# Mutations in a minibinder against a DUF600 family protein

The starting design is a 69-residue minibinder that lays two helices against the strands and loops of a DUF600 family protein from Bacteroidota.

Target: MEQKLFSKLIIEFIERNYPEFIETIKHQDDGSFDCDLKSDSGIFSIWIATYNSEITIGIEDPTGQNNIHTHILCYEIEDLKSCTTELSKYIENIKADNLILYKDKDGKYDWIESSEFKNQDGSKKFSWKN

Starting design: RPKLSEADRRELEERLQAVFDRYDRLAAESAGSDARPALREFKRRAKPEIAEIKREFYQRVEERAARRQ

Computed backbone of the complex, before any changes:
């Protein structure tokens, strides 16, 4: 899908469903964008991007690193509904503490389903909520 | 353009995910500061490879359509 068109369609989805991201939309010179939403706790952020006409959603950790992310593949315009549904699933799961940020014993950040997190070996989890 | 079969779509996803995994590793290795600029740059570099993989799968669809006659 053409980059400018793809970014426009994803921005329209965000404006309609997640307007809290709008203030941080940053357009790139290739027609992609990224945007951010700080957690209610203020400890980390969700970020969303459209680099190379692909949805990326991830977490910016407390040190400002953006290595925690996943890609949502959108091949054709007919995939847009399923792709934005999957995007919503990630956003809602992070906000609901179903997909959580944790710091391992070595100080590295990652994310995990909260049901799979084991509170041992000095690992620490972080909540979206206060 | 003719639609991919479900089997071709799944194979295409697998091939593209392998490309994404590779450039995620490259971005992480080069992101001494922030992964986003590195990821954007590596996705830009990977664009021809992604396009070639997509072209291969749609070419299969076209070839099968031509043989149904």
């Amino acid at each position: 899908m053409e980059q400018k068109l793809f970014s426009k369609l994803i921005i329209e989805f965000i404006e309609r469903n997640y307007p809290e991201f709008i203030e941080t939309i940053k357009h790139q010179d290739d027609g992609s964008f990224d945007c951010d939403l700080k957690s209610d706790s203020g400890i980390f952020s969700i970020w969303i991007a459209t680099y190379n006409s692909e949805i990326t959603i991830g977490i910016e950790d407390p040190t400002g690193q953006n290595n925690i992310h996943t890609h949502i593949l959108c091949y054709e315009i007919e995939d847009l509904k399923s792709c934005t549904t999957e995007l919503s699933k990630y956003i809602e799961n992070i906000k609901a503490d179903n997909l959580i940020l944790y710091k391992d014993k070595d100080g590295k950040y990652d994310w995990i389903e909260s049901s799979e997190f084991k509170n041992q070996d000095g690992s620490k989890k972080f909540s979206w909520k206060n | 353009r003719p639609k991919l079969s479900e089997a071709d779509r799944r194979e295409l996803e697998e091939r593209l995910q392998a490309v994404f995994d590779r450039y995620d590793r490259l971005a992480a290795e080069s992101a001494g500061s922030d992964a986003r600029p590195a990821l954007r740059e590596f996705k830009r570099r990977a664009k021809p490879e992604i396009a070639e993989i997509k072209r291969e799968f749609y070419q299969r669809v076209e070839e099968r359509a031509a043989r149904r006659q």

On the binder's first helix, Leu12, Glu13, Leu16 and Phe20 cover a patch that includes target Leu73 and Tyr75. Arg9 pairs with target Asp79, and Asp24 hydrogen-bonds to target His69 and His71. The second helix places Arg36, Arg40 and Lys43 against target carboxylates, while its Leu39 rests on target Tyr51 and both histidines.

All structures and changes in binding described here are computational predictions, unconfirmed by experiment.

## Round 1: Arg9 to His

Replacing binder Arg9 with His is predicted to be neutral, and the starting design is retained. Arginine lies against target Tyr75 and forms a salt bridge with target Asp79, whereas the shorter histidine only grazes them. These contacts appear dispensable here.

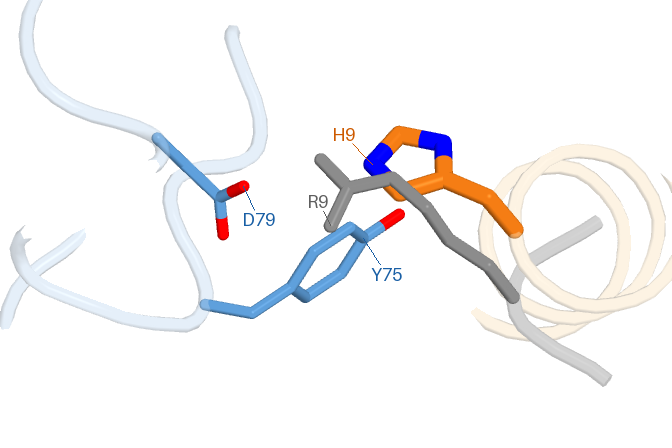
Arg9 to His near target Tyr75 and Asp79, with the old side chain in gray, the new one in orange and target residues in blue. Only one of the repeated predictions is pictured each time, with dashes for its possible hydrogen bonds; only those that persist from model to model count as bonds in the text.

## Round 2: Leu16 to Gln

Predicted binding is essentially unchanged when binder Leu16 becomes Gln, and the mutation is not kept. Glutamine preserves the packing against target Leu73 and Tyr75 and adds a hydrogen bond to the tyrosine. Binder Arg9 loses contact with that ring, which may offset any gain.

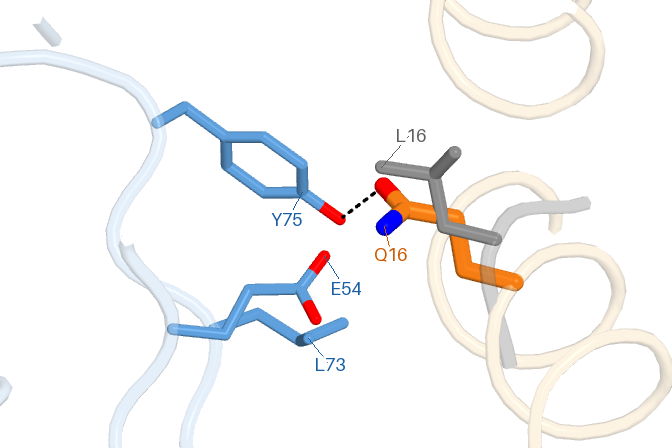
Leu16 to Gln beside target Glu54, Leu73 and Tyr75.

## Round 3: Glu13 to Asp and Lys47 to Arg

With binder Glu13 changed to Asp and Lys47 to Arg, computed binding goes up, making this the best design so far. Glu13 rests on target Leu73, while the shorter aspartate hydrogen-bonds to target Tyr75. Arg47 hydrogen-bonds to target Asn52, which lysine hardly reaches. The new bonds plausibly outweigh one lost between binder Asp34 and target Asn66, but neither mutation can be credited alone.

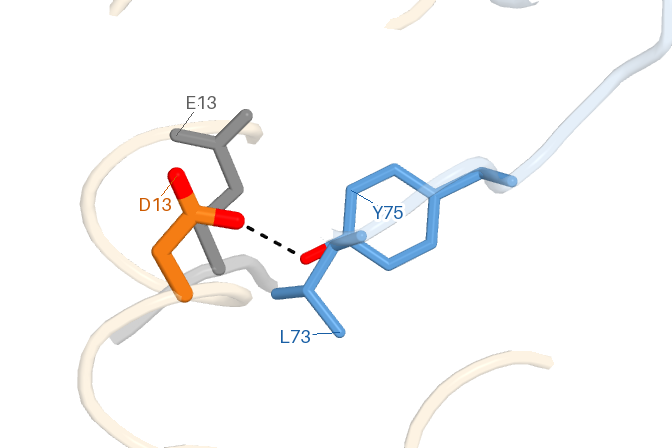
Glu13 to Asp with target Leu73 and Tyr75.

## Round 4: Arg9 to Thr and Phe20 to Leu

Changing binder Arg9 to Thr and Phe20 to Leu is predicted to be deleterious, and both are discarded. Threonine keeps no stable hold on target Tyr75 or Asp79, although leucine still meets the phenylalanine's partners, target Glu54, His71 and Leu73. Hydrogen bonds from binder Tyr23 to target Glu54 and from binder Tyr58 to target Glu76 also disappear. The cost cannot be assigned to either mutation.

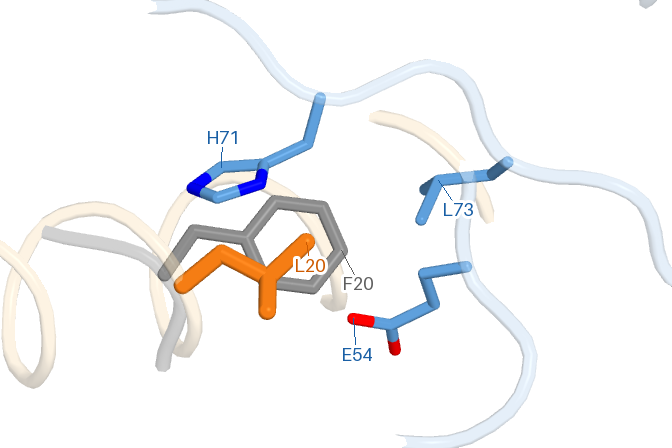
Phe20 to Leu against target Glu54, His71 and Leu73.

## Round 5: Leu39 to Phe

Binder Leu39 to Phe improves predicted binding and joins Asp13 and Arg47 in the best design so far. Leucine contacts target Tyr51 and His71, whereas phenylalanine lies against target Asn66 and His69. The larger ring probably fills this aromatic-rich site better, even though binder Arg36 and Tyr23 give up some contacts.

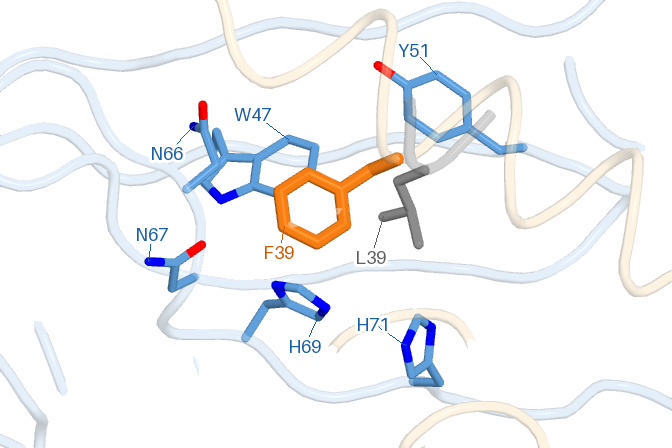
Leu39 to Phe among target Trp47, Tyr51, Asn66, Asn67, His69 and His71.

## Round 6: Arg44 to Lys

Lys in place of binder Arg44 leaves computed binding about level and is not adopted. Arginine has no persistent partner, and lysine only brushes target Asp29 and Asp30. A swap that preserves charge at the interface's edge would be expected to matter little.

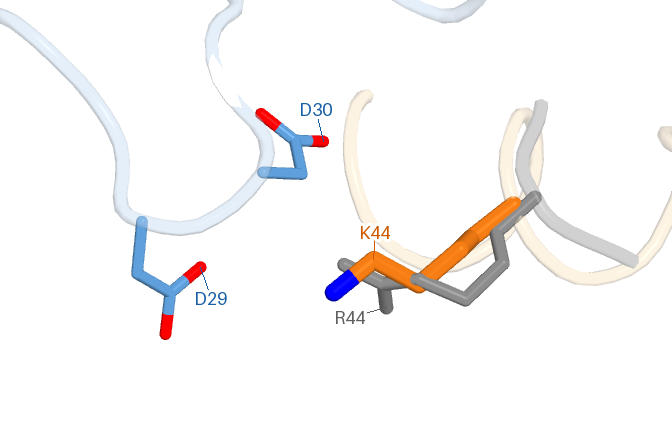
Arg44 to Lys near target Asp29 and Asp30.

## Round 7: Asp24 to Pro

Computed binding goes down when binder Asp24 becomes Pro, so aspartate stays. Its hydrogen bonds to target His69 and His71 give way to a glancing contact with target Asn67, and binder Gln17 loses its bond to the target's His71 backbone. Proline cannot replace the carboxylate and may also distort the helix, which new packing by binder Tyr23 and Phe39 apparently fails to offset.

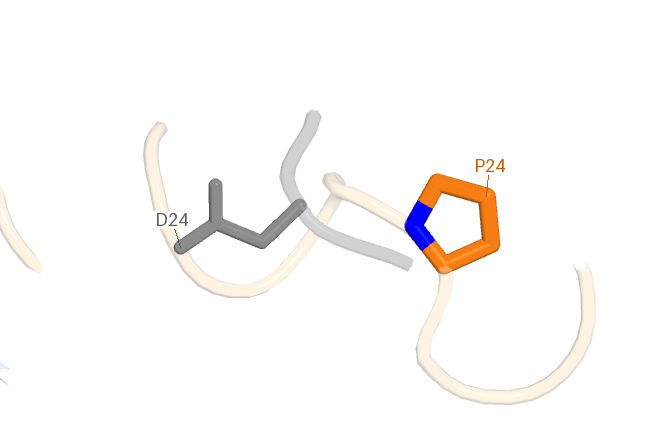
Asp24 to Pro, with the old binder laid onto the new pose and no target residue close enough to draw.

## Round 8: Ala35 to Ile

The variant with Ile for binder Ala35 is far inferior by the score and is dropped. Alanine sits against target Asn66, but isoleucine makes only marginal contact with it and target Gln65. A β-branched, nonpolar side chain may fit this polar loop poorly. The contacts do not explain so large a loss, since binder Arg36 and Lys43 both gain hydrogen bonds.

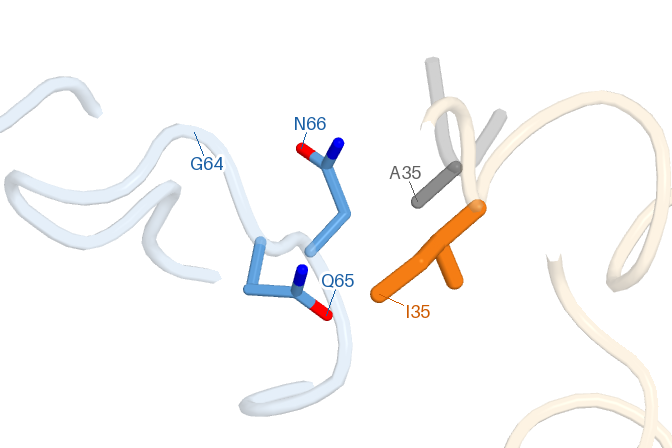
Ala35 to Ile beside target Gly64, Gln65 and Asn66.

## Round 9: Ile50 to Lys

Mutating binder Ile50 to Lys reduces predicted binding, and isoleucine is retained. Lysine forms a salt bridge with target Glu54, where isoleucine only skims that residue and target Asn52. Meanwhile, binder Ala35 separates from target Asn66. The ion pair may not repay the cost of stripping water from both charges, though the cause is uncertain.

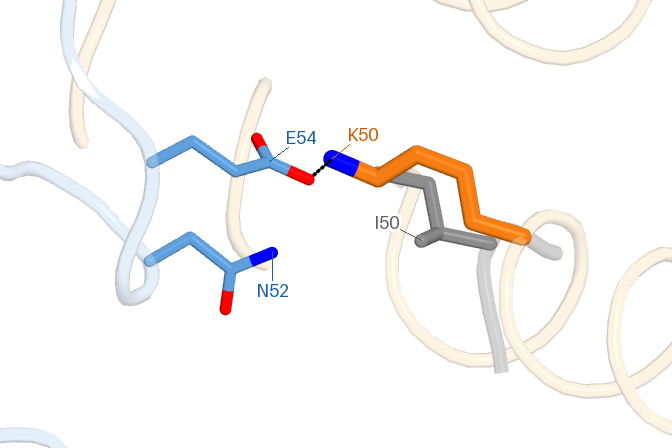
Ile50 to Lys with target Asn52 and Glu54.

## Round 10: Phe20 to Arg and Ala28 to Ile

Together, binder Phe20 to Arg and Ala28 to Ile sharply lower computed binding, and neither is kept. Arginine retains contact with target His71 and Leu73 and turns the packing against target Glu54 into a salt bridge. Isoleucine rests on target Asn67, which alanine scarcely meets. Binder Gln17 loses its bond to the target's His71 backbone, but these changes leave the size and source of the drop unclear.

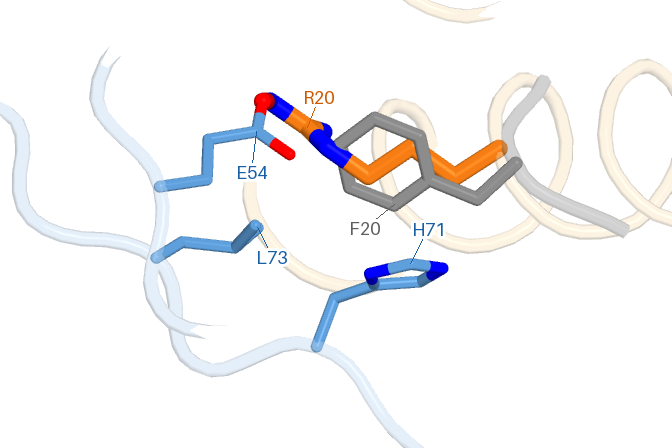
Phe20 to Arg with target Glu54, His71 and Leu73.

## Round 11: Asp13 to Val

Binder Asp13 to Val is predicted to be deleterious and is set aside. Valine still touches target Leu73 but loses both the packing and the hydrogen bond with target Tyr75, and binder Ala35 leaves target Asn66. The result suggests that a short hydrogen-bond acceptor suits the tyrosine better than a purely nonpolar group.

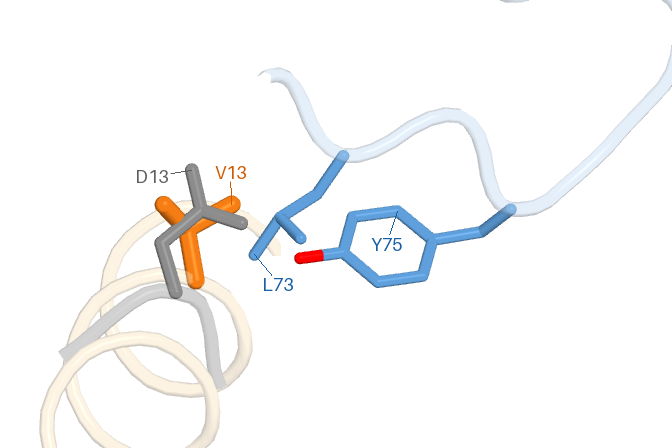
Asp13 to Val next to target Leu73 and Tyr75.

## Round 12: Leu4 to Gln and Leu16 to Ser

Predicted binding is greatly reduced with Gln at binder position 4 and Ser at 16, so both leucines remain. Each leucine lies against target Tyr75. Gln4 merely approaches target Asp79, while Ser16 keeps contact with target Leu73 but offers the tyrosine only a hydrogen bond. Binder Asp13 also stops packing against the ring. Uncovering this tyrosine is a likely cause, with each mutation's share unknown.

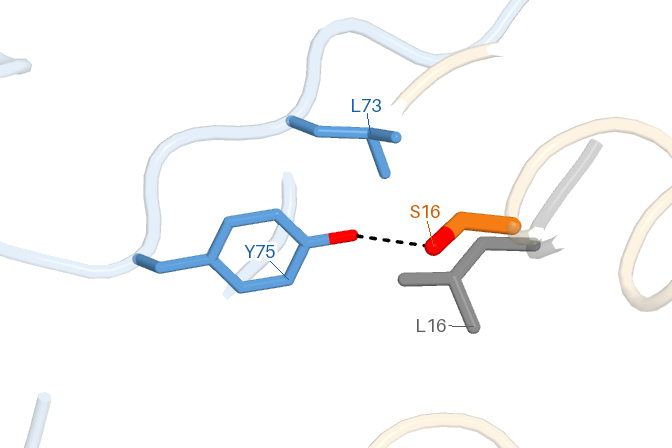
Leu16 to Ser with target Leu73 and Tyr75.

## Round 13: Arg9 to Ser and Arg36 to Leu

Exchanging binder Arg9 for Ser and Arg36 for Leu gives a design far inferior by the score, and it is discarded. The variant cannot be placed reliably on the target, so its contacts are unknown. Beforehand, Arg9 pairs with target Asp79, while Arg36 lies against target Trp47 and bridges target Asp34, Asp36 and Glu60. Leucine cannot balance that acidic cluster. Because His is tolerated at position 9, losing Arg36 is the likelier cause, though it is not tested alone.

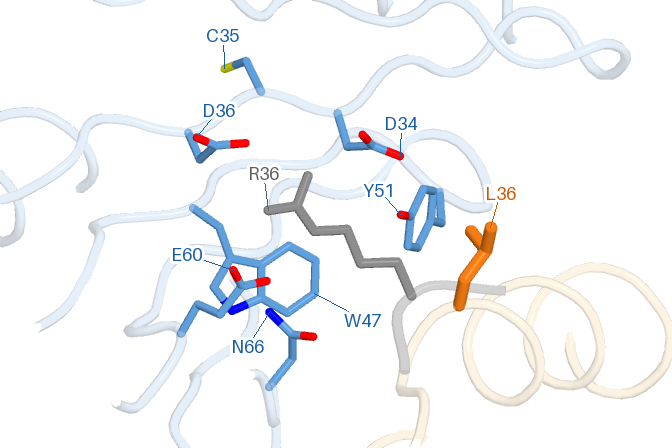
Arg36 to Leu, with the variant laid onto the earlier design's pose, among target Asp34, Cys35, Asp36, Trp47, Tyr51, Glu60 and Asn66.

## Round 14: Arg40 to Lys

When binder Arg40 becomes Lys, computed binding goes down, and arginine is kept. Both contact target Tyr51, but lysine trades the hydrogen bond and packing with target Gln28 for salt bridges to target Asp29 and Asp30. Arginine's flat guanidinium group seems to supply a fit that positive charge alone does not.

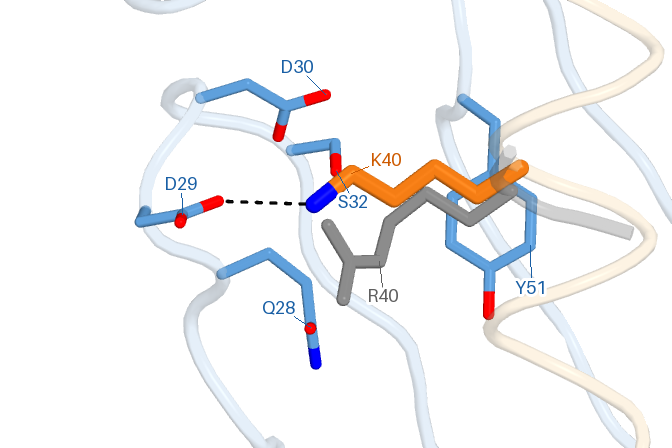
Arg40 to Lys near target Gln28, Asp29, Asp30, Ser32 and Tyr51.

## Round 15: Ala35 to Asn

Asn at binder position 35, in place of Ala, is predicted to be neutral and is not carried forward. Where alanine simply rests on target Asn66, asparagine hydrogen-bonds to that residue's backbone and to target Asn67, and touches target Gln65. The loop therefore accepts a side chain larger than alanine, suggesting that isoleucine's problem is shape or lack of polarity.

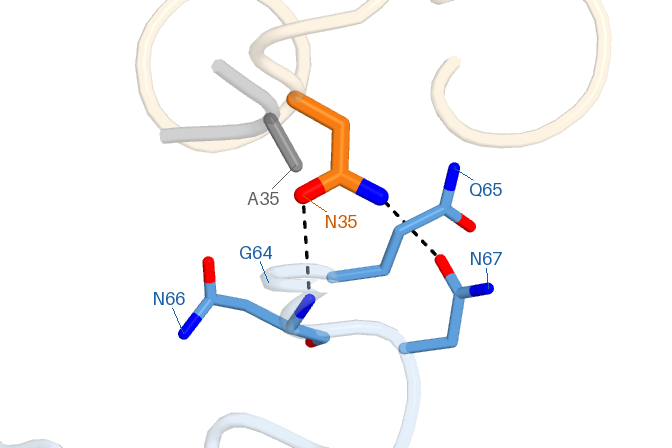
Ala35 to Asn beside target Gly64, Gln65, Asn66 and Asn67.

## Round 16: Phe20 to Asn

Binder Phe20 to Asn is predicted to be beneficial and yields a new best design so far. Asparagine hydrogen-bonds to target Glu54, which the ring only presses against, and maintains contact with target His71. Binder Gln17 takes over the packing against target Leu73, while binder Lys43 releases target Glu54 and His71. A compact, neutral donor appears to suit this carboxylate, consistent with the lower predicted binding of the double mutants carrying Leu or Arg here.

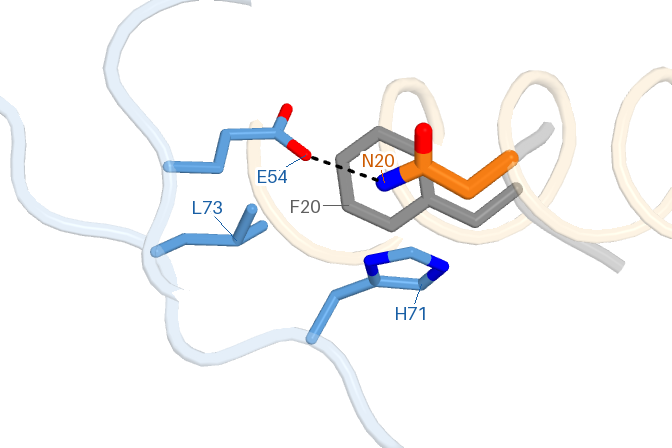
Phe20 to Asn with target Glu54, His71 and Leu73.

## Round 17: Leu16 to Ile

Computed binding holds steady with Ile replacing binder Leu16, and leucine stays. Both cover target Leu73 and Tyr75. Binder Arg9 gains contacts, while binder Lys3 and Arg40 lose salt bridges. Taken with the Gln result, this suggests that the position needs moderate bulk more than a particular shape.

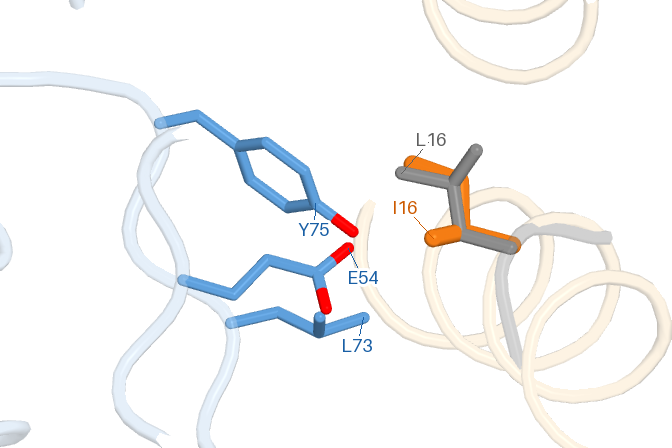
Leu16 to Ile beside target Glu54, Leu73 and Tyr75.

## Round 18: Phe39 to Ala and Lys43 to Tyr

Combining binder Phe39 to Ala with Lys43 to Tyr strongly reduces predicted binding, and both are dropped. Phenylalanine by now contacts target Trp47, Tyr51, Thr56 and His69, whereas alanine just grazes target Asn66. Tyrosine keeps the lysine's contacts with target Tyr51 and Asn52 and adds target Trp47 and His71. It probably cannot compensate for the vacated site, although the two effects are not separated.

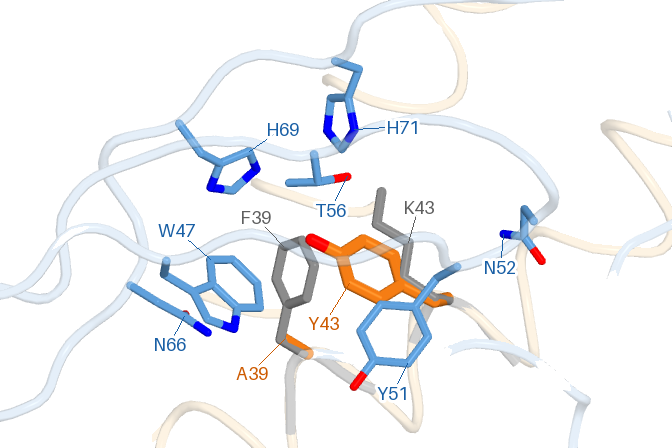
Lys43 to Tyr and Phe39 to Ala among target Trp47, Tyr51, Asn52, Thr56, Asn66, His69 and His71.

## The final design

The best design overall comes from round 16 and carries Glu13 to Asp, Phe20 to Asn, Leu39 to Phe and Lys47 to Arg. Its predicted binding is far better than that of the starting design, and its interface is modelled with confidence.

Final design: RPKLSEADRRELDERLQAVNDRYDRLAAESAGSDARPAFREFKRRARPEIAEIKREFYQRVEERAARRQ

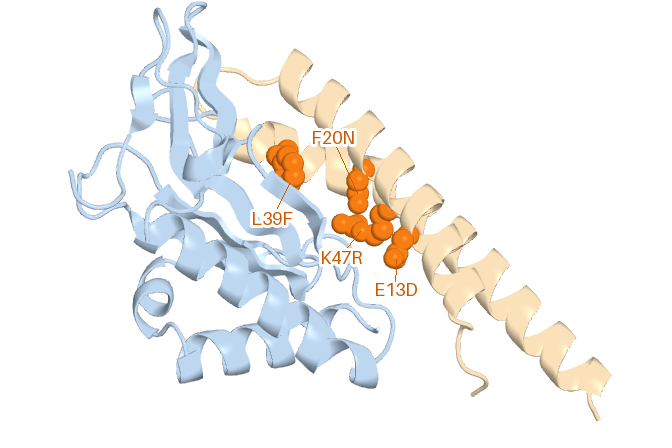
The final complex, with the target in pale blue, the binder in pale orange and side chains that differ from the start as orange spheres.

## What the predictions favor for this target

Along the first helix, the predictions favor covering target Leu73 and Tyr75 with medium-sized side chains, as binder Leu4, Leu12 and Leu16 do. Short polar residues complete this face: binder Asp13 for target Tyr75, Asn20 for target Glu54, and Asp24 for target His69 and His71.

On the second helix, they favor an aromatic ring at binder position 39, among target Trp47, Tyr51 and His69. Arginine is preferred at 40, beside target Gln28 and Tyr51. Evidence from paired mutations also supports arginine at 36, facing the acidic cluster, and at 47, facing target Asn52. Position 35 accepts Ala or Asn, and positions 9 and 44 allow some latitude.

The predictions argue against Val at binder position 13, Pro at 24, Ile at 35, and changes that uncover target Tyr75 or empty the site around position 39. Although the surface is acidic, an added salt bridge is no guarantee of improvement: the variants introducing one at binder position 20, 40 or 50 all have lower computed binding.